The target is a DUF3173 domain-containing protein from Bacillota.

Target sequence: MSVTICKDDLIEMGYKKYQAISLIRQAKAIMVHQKGCPYYNNKRLGRVPREVVEEILGVSFELEMSGINE

Starting nanobody, numbered sequentially along its chain: QVQLVESGGGLVQPGGSLRLSCAASGFNFEDEIMNWVRQPPGKGLEWVSGILFDGSYTTYADSVEGRFTIIRDNDKKMVYLQMTSLKTEDTAVYYCARYSESDDGGVKLHEGQGTQVTVSS

A model of the two together, with the target as the first chain:
Amino acid sequence: MSVTICKDDLIEMGYKKYQAISLIRQAKAIMVHQKGCPYYNNKRLGRVPREVVEEILGVSFELEMSGINE
Amino acid sequence: QVQLVESGGGLVQPGGSLRLSCAASGFNFEDEIMNWVRQPPGKGLEWVSGILFDGSYTTYADSVEGRFTIIRDNDKKMVYLQMTSLKTEDTAVYYCARYSESDDGGVKLHEGQGTQVTVSS
């Protein structure tokens, strides 16, 4: 389980390519503009904090991905 | 080619309501997270609300939560912002927006021309 997430991880979870791209862009924007981290204003970064993507989606990947209770 | 066209703004008294509309074209609208942002007079852009691809999850800035509702219609390629209990501080140009890549490789906000909302006695 990774503390960061990329487009390919999201596609593997079942999101369409364009959806995954949109999620990564939104997460970068949150990091830059809401969390004050200009590091993420960079096309070459393919990974963003998993927790920010969870905020965008309204889910927890820990429960969905890990199967801790499975 | 890519277009976002906002409408529905106007002059309204405090406590009033408005519904803003945004017509989208030229991209895979149903696969994009859509947002409303606003620019109050003399201030920078301020994020207002976001909505997930299928409309199943919505998010709001603290200042508007409970008063504004974002809605999308993927068949019509439309985003709406239903505003109620309007306050003078809600006065702004409102933009429907999505994030794209800038020419320099950063993340760029792509928005329409905007629609003016003025809340005044």

Nothing here is measured in a laboratory: structures and outcomes alike are computed predictions.

## Trial 1: Positions 35 and 57

N35T/Y57L is predicted to be severely damaging. In the starting binder, Asn35 hydrogen-bonds to target Gln26, and Tyr57 lies against target Ile56, Leu57 and Gly58. Threonine may be too short to keep the hydrogen bond, and leucine lacks the broad face of a ring. The variant has no reliable pose, so neither explanation can be checked.

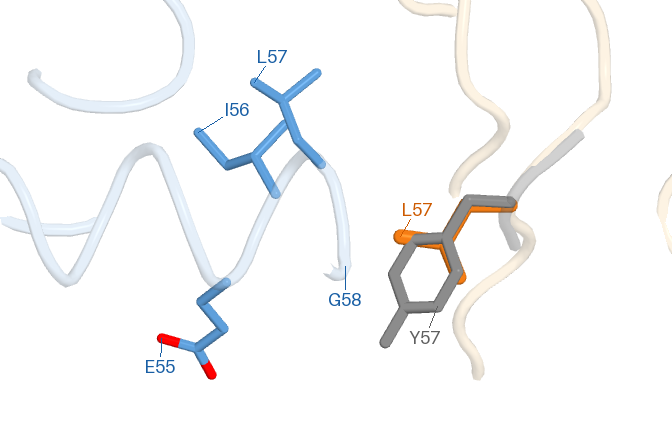
Y57L beside target Glu55 to Gly58, with the old side chain in gray, the new one in orange and target residues in blue. These views use one predicted model apiece and draw its polar contacts as dashes; a bond that most other predictions lack is treated as absent in the text.

## Trial 2: Positions 28 and 53

N28T/F53M scores below the starting design. Binder Asn28 rests on target Tyr18, whereas Thr28 makes no lasting contact. Met53 retains the packing of Phe53 against target Gln19 and Leu23 but loses Tyr15. Either lost tyrosine contact could explain the decline, which a new contact between binder Leu52 and target Ile56 does not offset.

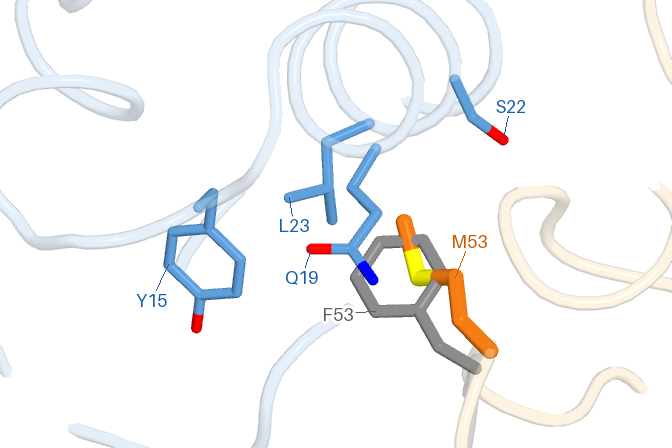
F53M among target Tyr15, Gln19, Ser22 and Leu23.

## Trial 3: Positions 98 and 101

R98Y/E101G is predicted to be tolerated, with no real change, and is not carried forward. Tyr98 removes a positive charge near target Arg25 but finds no stable partner. Gly101 gives up the glutamate's packing on target Lys43 and only grazes Arg25. Elsewhere, binder Ser100 gains a backbone hydrogen bond to Arg25, and binder Val107 meets target Ala29. Gains and losses may roughly cancel.

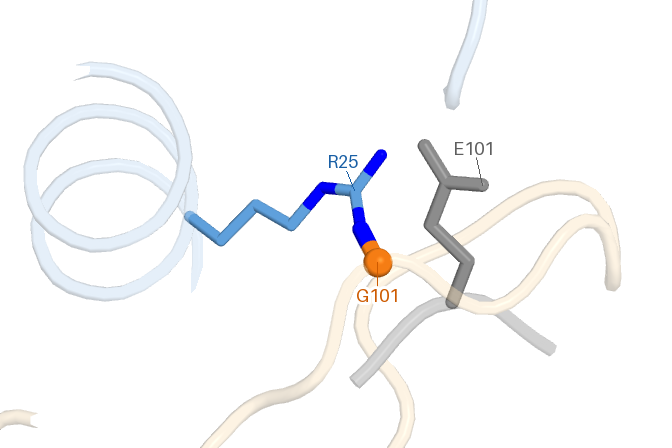
E101G near target Arg25, with the old binder superimposed on the new pose.

## Trial 4: Positions 52 and 99

L52T/Y99H is strongly disfavored by the calculation, which cannot place the variant with confidence. Binder Leu52 ordinarily touches target Leu57, while Tyr99 lies along a target helix at Arg25, Gln26 and Ala29. Both replacements are smaller and more polar, and probably cover these surfaces less well.

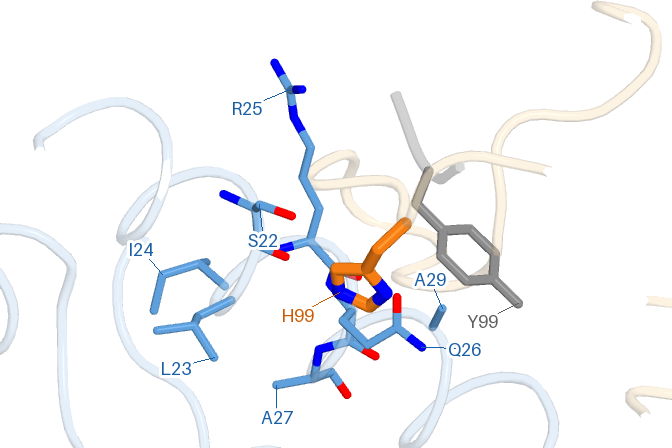
Y99H, overlaid on the earlier design's pose, near target Arg25, Gln26 and Ala29.

## Trial 5: Positions 31 and 52

D31I/L52I scores about level with the starting design, which remains the best design so far. Ile31 loses the aspartate's salt bridge to target Lys16 and hydrogen bond to Gln19, but still packs against Tyr18 and Gln19 and adds a backbone hydrogen bond to Ser22. Ile52 reaches target Ile56 as well as Leu57. Meanwhile, binder Ile33 loses its backbone bond to Ser22, and binder Phe53 leaves target Tyr15. The salt bridge appears dispensable, at least alongside this extra packing.

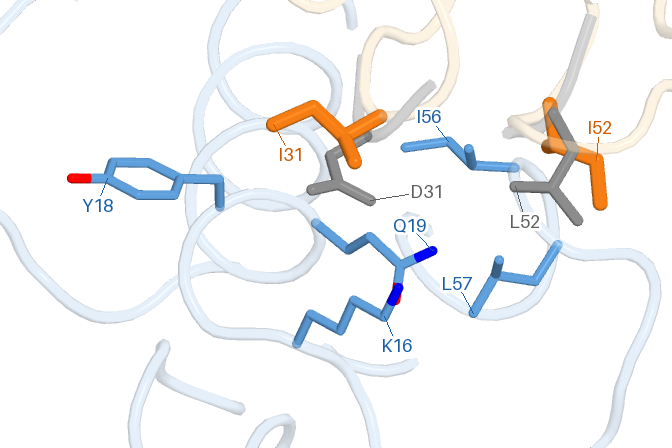
D31I/L52I with target Lys16, Tyr18, Gln19, Ile56 and Leu57.

## Trial 6: Positions 53 and 99

F53H/Y99D is predicted to weaken binding greatly, and no dependable pose results. Histidine brings polarity to the site where binder Phe53 meets target Tyr15, Gln19 and Leu23. Aspartate at 99 could in principle attract target Arg25, but seems too short to replace a ring that extends across Gln26 and Ala29.

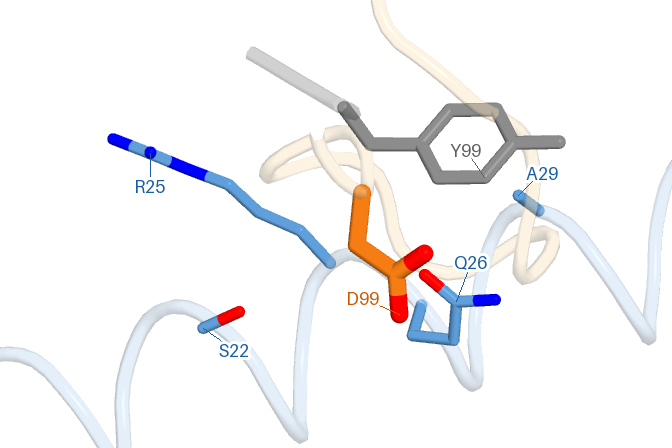
Y99D, placed on the earlier design's pose, with target Ser22, Arg25, Gln26 and Ala29.

## Trial 7: Positions 35 and 53

N35S/F53P scores far below the starting design, and its position on the target is uncertain. Serine may fall short of target Gln26, the hydrogen-bond partner of Asn35. Proline removes the aromatic surface that Phe53 presents to target Tyr15, Gln19 and Leu23, and may also distort the binder's loop.

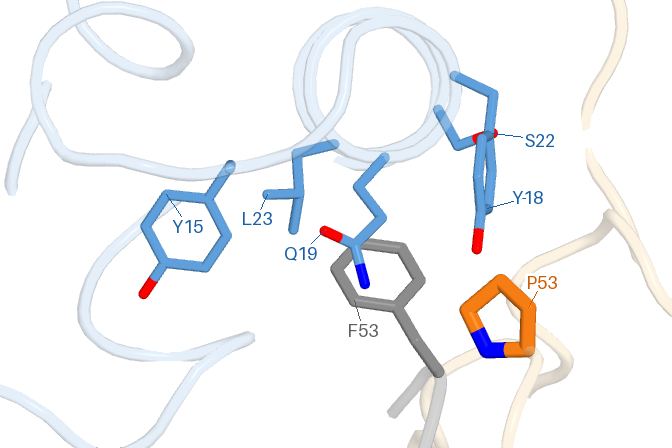
F53P near target Tyr15, Gln19 and Leu23.

## Trial 8: Positions 33 and 53

I33V/F53L is predicted to be highly damaging. Before the change, binder Ile33 packs against target Leu23 and Gln26, and Phe53 also bears on Leu23. Both mutations preserve hydrophobicity while reducing size, which suggests that this patch needs to be filled closely. Without a trustworthy pose for the variant, that remains an inference.

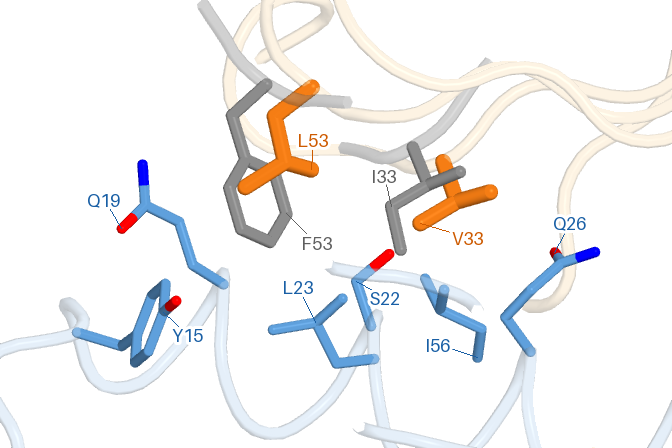
I33V/F53L around target Tyr15, Gln19, Leu23 and Gln26.

## Trial 9: Positions 53 and 57

F53W/Y57H is predicted to be advantageous and becomes the best design so far. Trp53 keeps the contacts with target Tyr15, Gln19 and Leu23 and extends to Leu57. His57 gives up the tyrosine's packing on target Ile56, stays against Leu57 and Gly58, and hydrogen-bonds to the backbone of Glu55. Binder Ile33 also gains packing on target Ser22.

Backbone carbonyls near the end of a helix often lack partners, which may suit histidine here. The trial does not separate the two mutations.

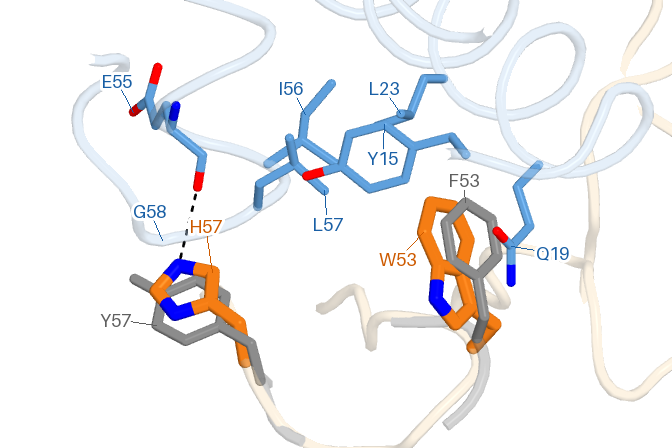
F53W/Y57H with target Tyr15, Gln19, Leu23 and Glu55 to Gly58.

## Trial 10: Positions 52 and 99

L52H/Y99Q scores far below the best design so far and yields no convincing complex. A polar ring replaces the leucine that meets target Leu57, and a flexible amide replaces the tyrosine lying over target Gln26 and Ala29. As in trial 4, poorer nonpolar packing at either position is a plausible cause.

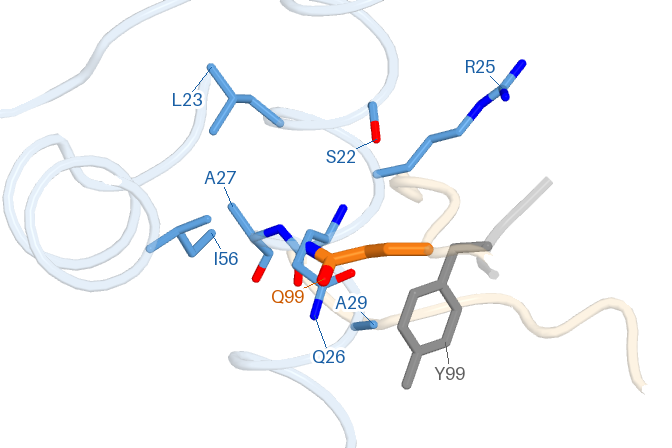
Y99Q, superimposed on the earlier design's pose, beside target Arg25, Gln26 and Ala29.

## Trial 11: Positions 32 and 101

E32D/E101D is predicted to strengthen binding, and both mutations are carried forward. In the trial 9 design, binder Glu32 only brushes target Ser22. Asp32 hydrogen-bonds to Ser22 and Tyr18 and also packs against that tyrosine. Asp101 preserves the salt bridge that Glu101 makes to target Arg25 in that design, and adds packing on Lys43.

Each side chain keeps its charge and loses a methylene group. The shorter acids may position their carboxylates better, with less flexibility to give up.

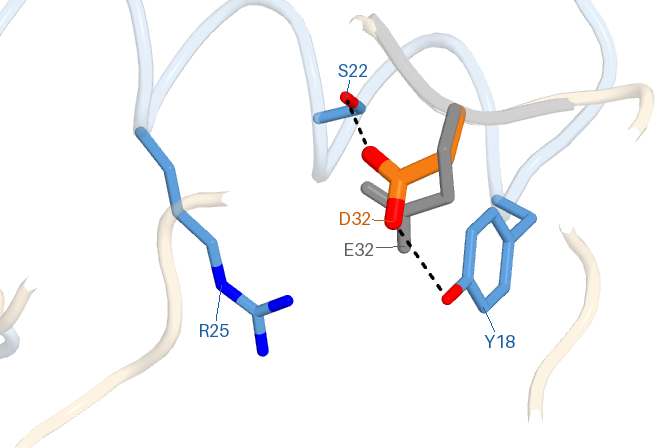
E32D beside target Tyr18, Ser22 and Arg25.

## Trial 12: Positions 53 and 107

W53F/V107I is favored by the calculation and becomes the best design so far. The restored Phe53 releases target Leu57 but holds Tyr15, Gln19 and Leu23. Like valine, Ile107 touches target Lys28 and makes a backbone hydrogen bond to Asn41, but it packs against Lys43 in place of Arg25. Binder Tyr99 also loses contact with Arg25, and binder Trp47 with target Gln34.

Isoleucine may fit the hydrocarbon stems of the lysines better, although the contacts do not clearly explain the gain. Tryptophan at 53 is evidently not required.

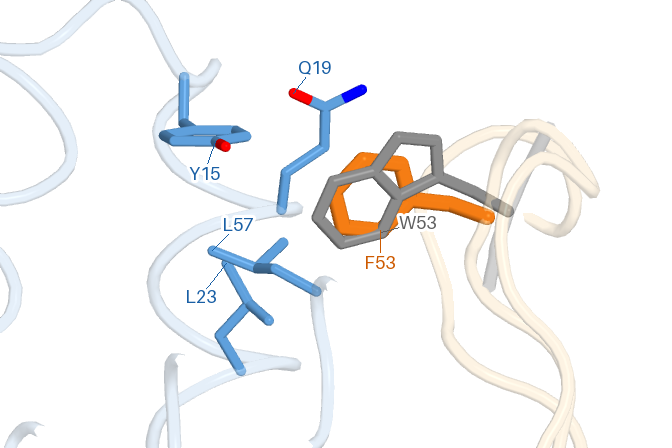
W53F among target Tyr15, Gln19, Leu23 and Leu57.

## Trial 13: Positions 31 and 33

D31L/I33T is predicted to weaken binding. Leu31 lies against target Lys16, Tyr18 and Gln19 without the aspartate's salt bridge or hydrogen bond. Thr33 keeps the backbone bond to target Ser22 and the packing on Gln26, but loses Leu23. Binder Trp47 regains target Gln34. Since a hydrophobic residue at 31 is tolerated in trial 5, the lost Leu23 contact is the likelier cause, though the backgrounds differ.

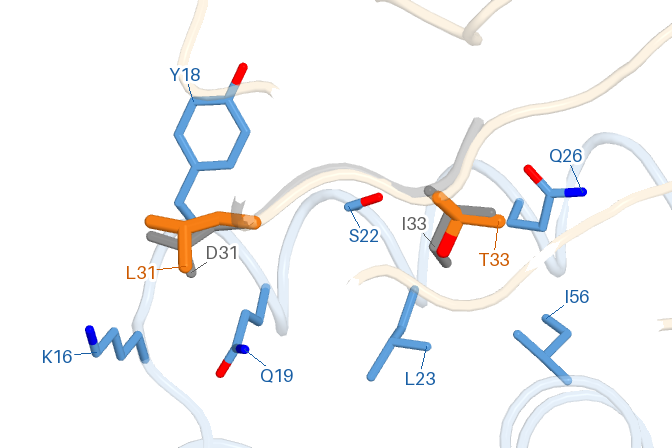
D31L/I33T with target Lys16, Tyr18, Gln19, Ser22, Leu23 and Gln26.

## Trial 14: Positions 99 and 103

Y99Q/D103S is heavily disfavored by the calculation. Gln99 still meets target Gln26 and Ala29 and even adds Arg25, while binder Trp47 picks up target Gln34. Binder residue 103 hardly reaches target Lys43 as either aspartate or serine. These contacts do not account for so large a fall. Because every replacement of Tyr99 so far accompanies a large loss, its rigid ring probably supplies a fit that glutamine cannot.

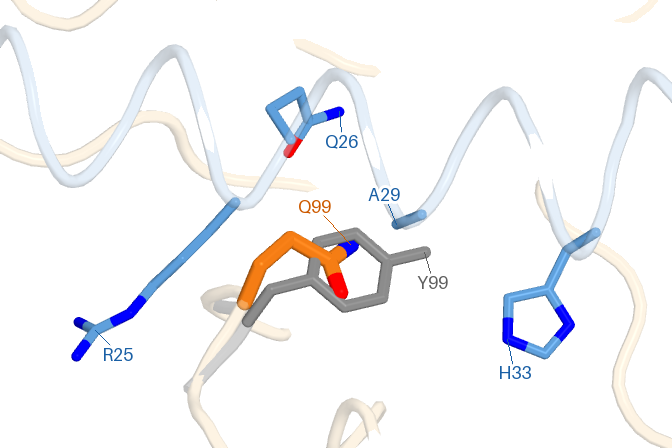
Y99Q against target Arg25, Gln26, Ala29 and His33.

## Trial 15: Positions 31 and 99

D31I/Y99D is predicted to be severely damaging, leaving no well-defined pose. The binder gives up both the charge that pairs with target Lys16 and the ring that covers target Gln26 and Ala29. D31I belongs to a tolerated pair in trial 5, so suspicion falls on Asp99, whose carboxylate would be costly to bury against the helix.

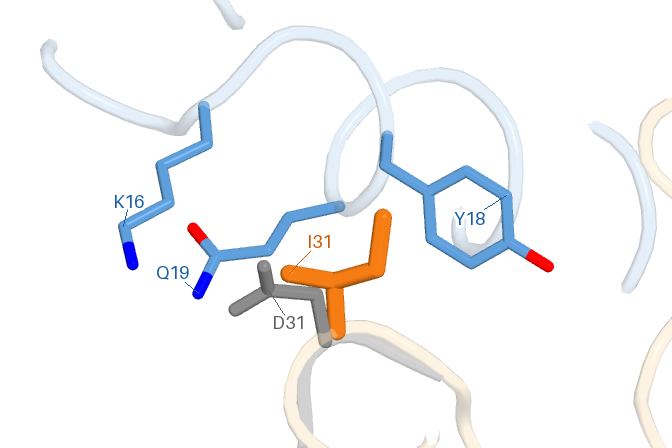
D31I, overlaid on the earlier design's pose, near target Lys16, Tyr18 and Gln19.

## Trial 16: Positions 31 and 33

D31L/I33N scores far below the best design so far. Leu31 again trades polar bonds for packing on target Lys16, Tyr18 and Gln19. Asn33 keeps the backbone bond to target Ser22 but loses both Leu23 and Gln26. Added contacts from binder Trp47 to target Gln34 and from binder Leu52 to target Ile56 do not compensate.

This variant differs from that of trial 13 only at position 33, so asparagine is less favored there than threonine, plausibly because more of the isoleucine's packing is lost.

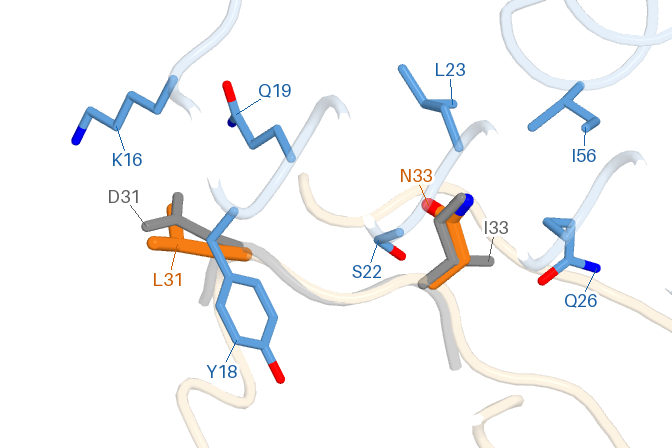
D31L/I33N with target Lys16, Tyr18, Gln19, Ser22, Leu23 and Gln26.

## What the predictions favor

The best design overall comes from trial 12 and carries E32D/Y57H/E101D/V107I. It scores far above the starting design, and its interface is predicted with confidence.

Final sequence: QVQLVESGGGLVQPGGSLRLSCAASGFNFEDDIMNWVRQPPGKGLEWVSGILFDGSHTTYADSVEGRFTIIRDNDKKMVYLQMTSLKTEDTAVYYCARYSDSDDGGIKLHEGQGTQVTVSS

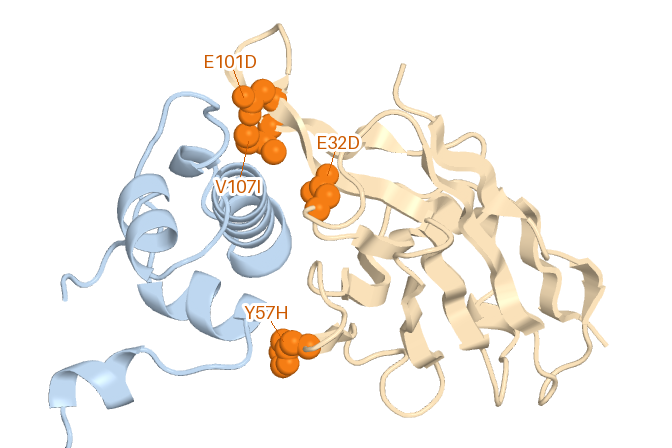
The final complex, with the target in pale blue, the binder in pale orange and the side chains that differ from the start as orange spheres.

The predictions favor close nonpolar packing against the target's helices. Binder Tyr99 covers target Gln26 and Ala29, binder Ile33 and an aromatic ring at 53 share target Leu23, and leucine or isoleucine at 52 meets target Leu57.

Around this core, they favor compact polar side chains on the binder: Asp32 for target Tyr18 and Ser22, Asn35 for Gln26, Asp101 for Arg25, and His57 for the backbone of Glu55. Binder Gly105 and Ile107 hold the target's loop through backbone hydrogen bonds to Lys43 and Asn41 respectively, with the isoleucine side chain against Lys28 and Lys43. Binder positions 31 and 98 appear more forgiving.

Because the mutations come in pairs, most preferences at single positions are inferred. With that limit, the predictions argue against replacing Tyr99, shortening Asn35, putting polar residues at 33 or 52, or using anything smaller than phenylalanine at 53.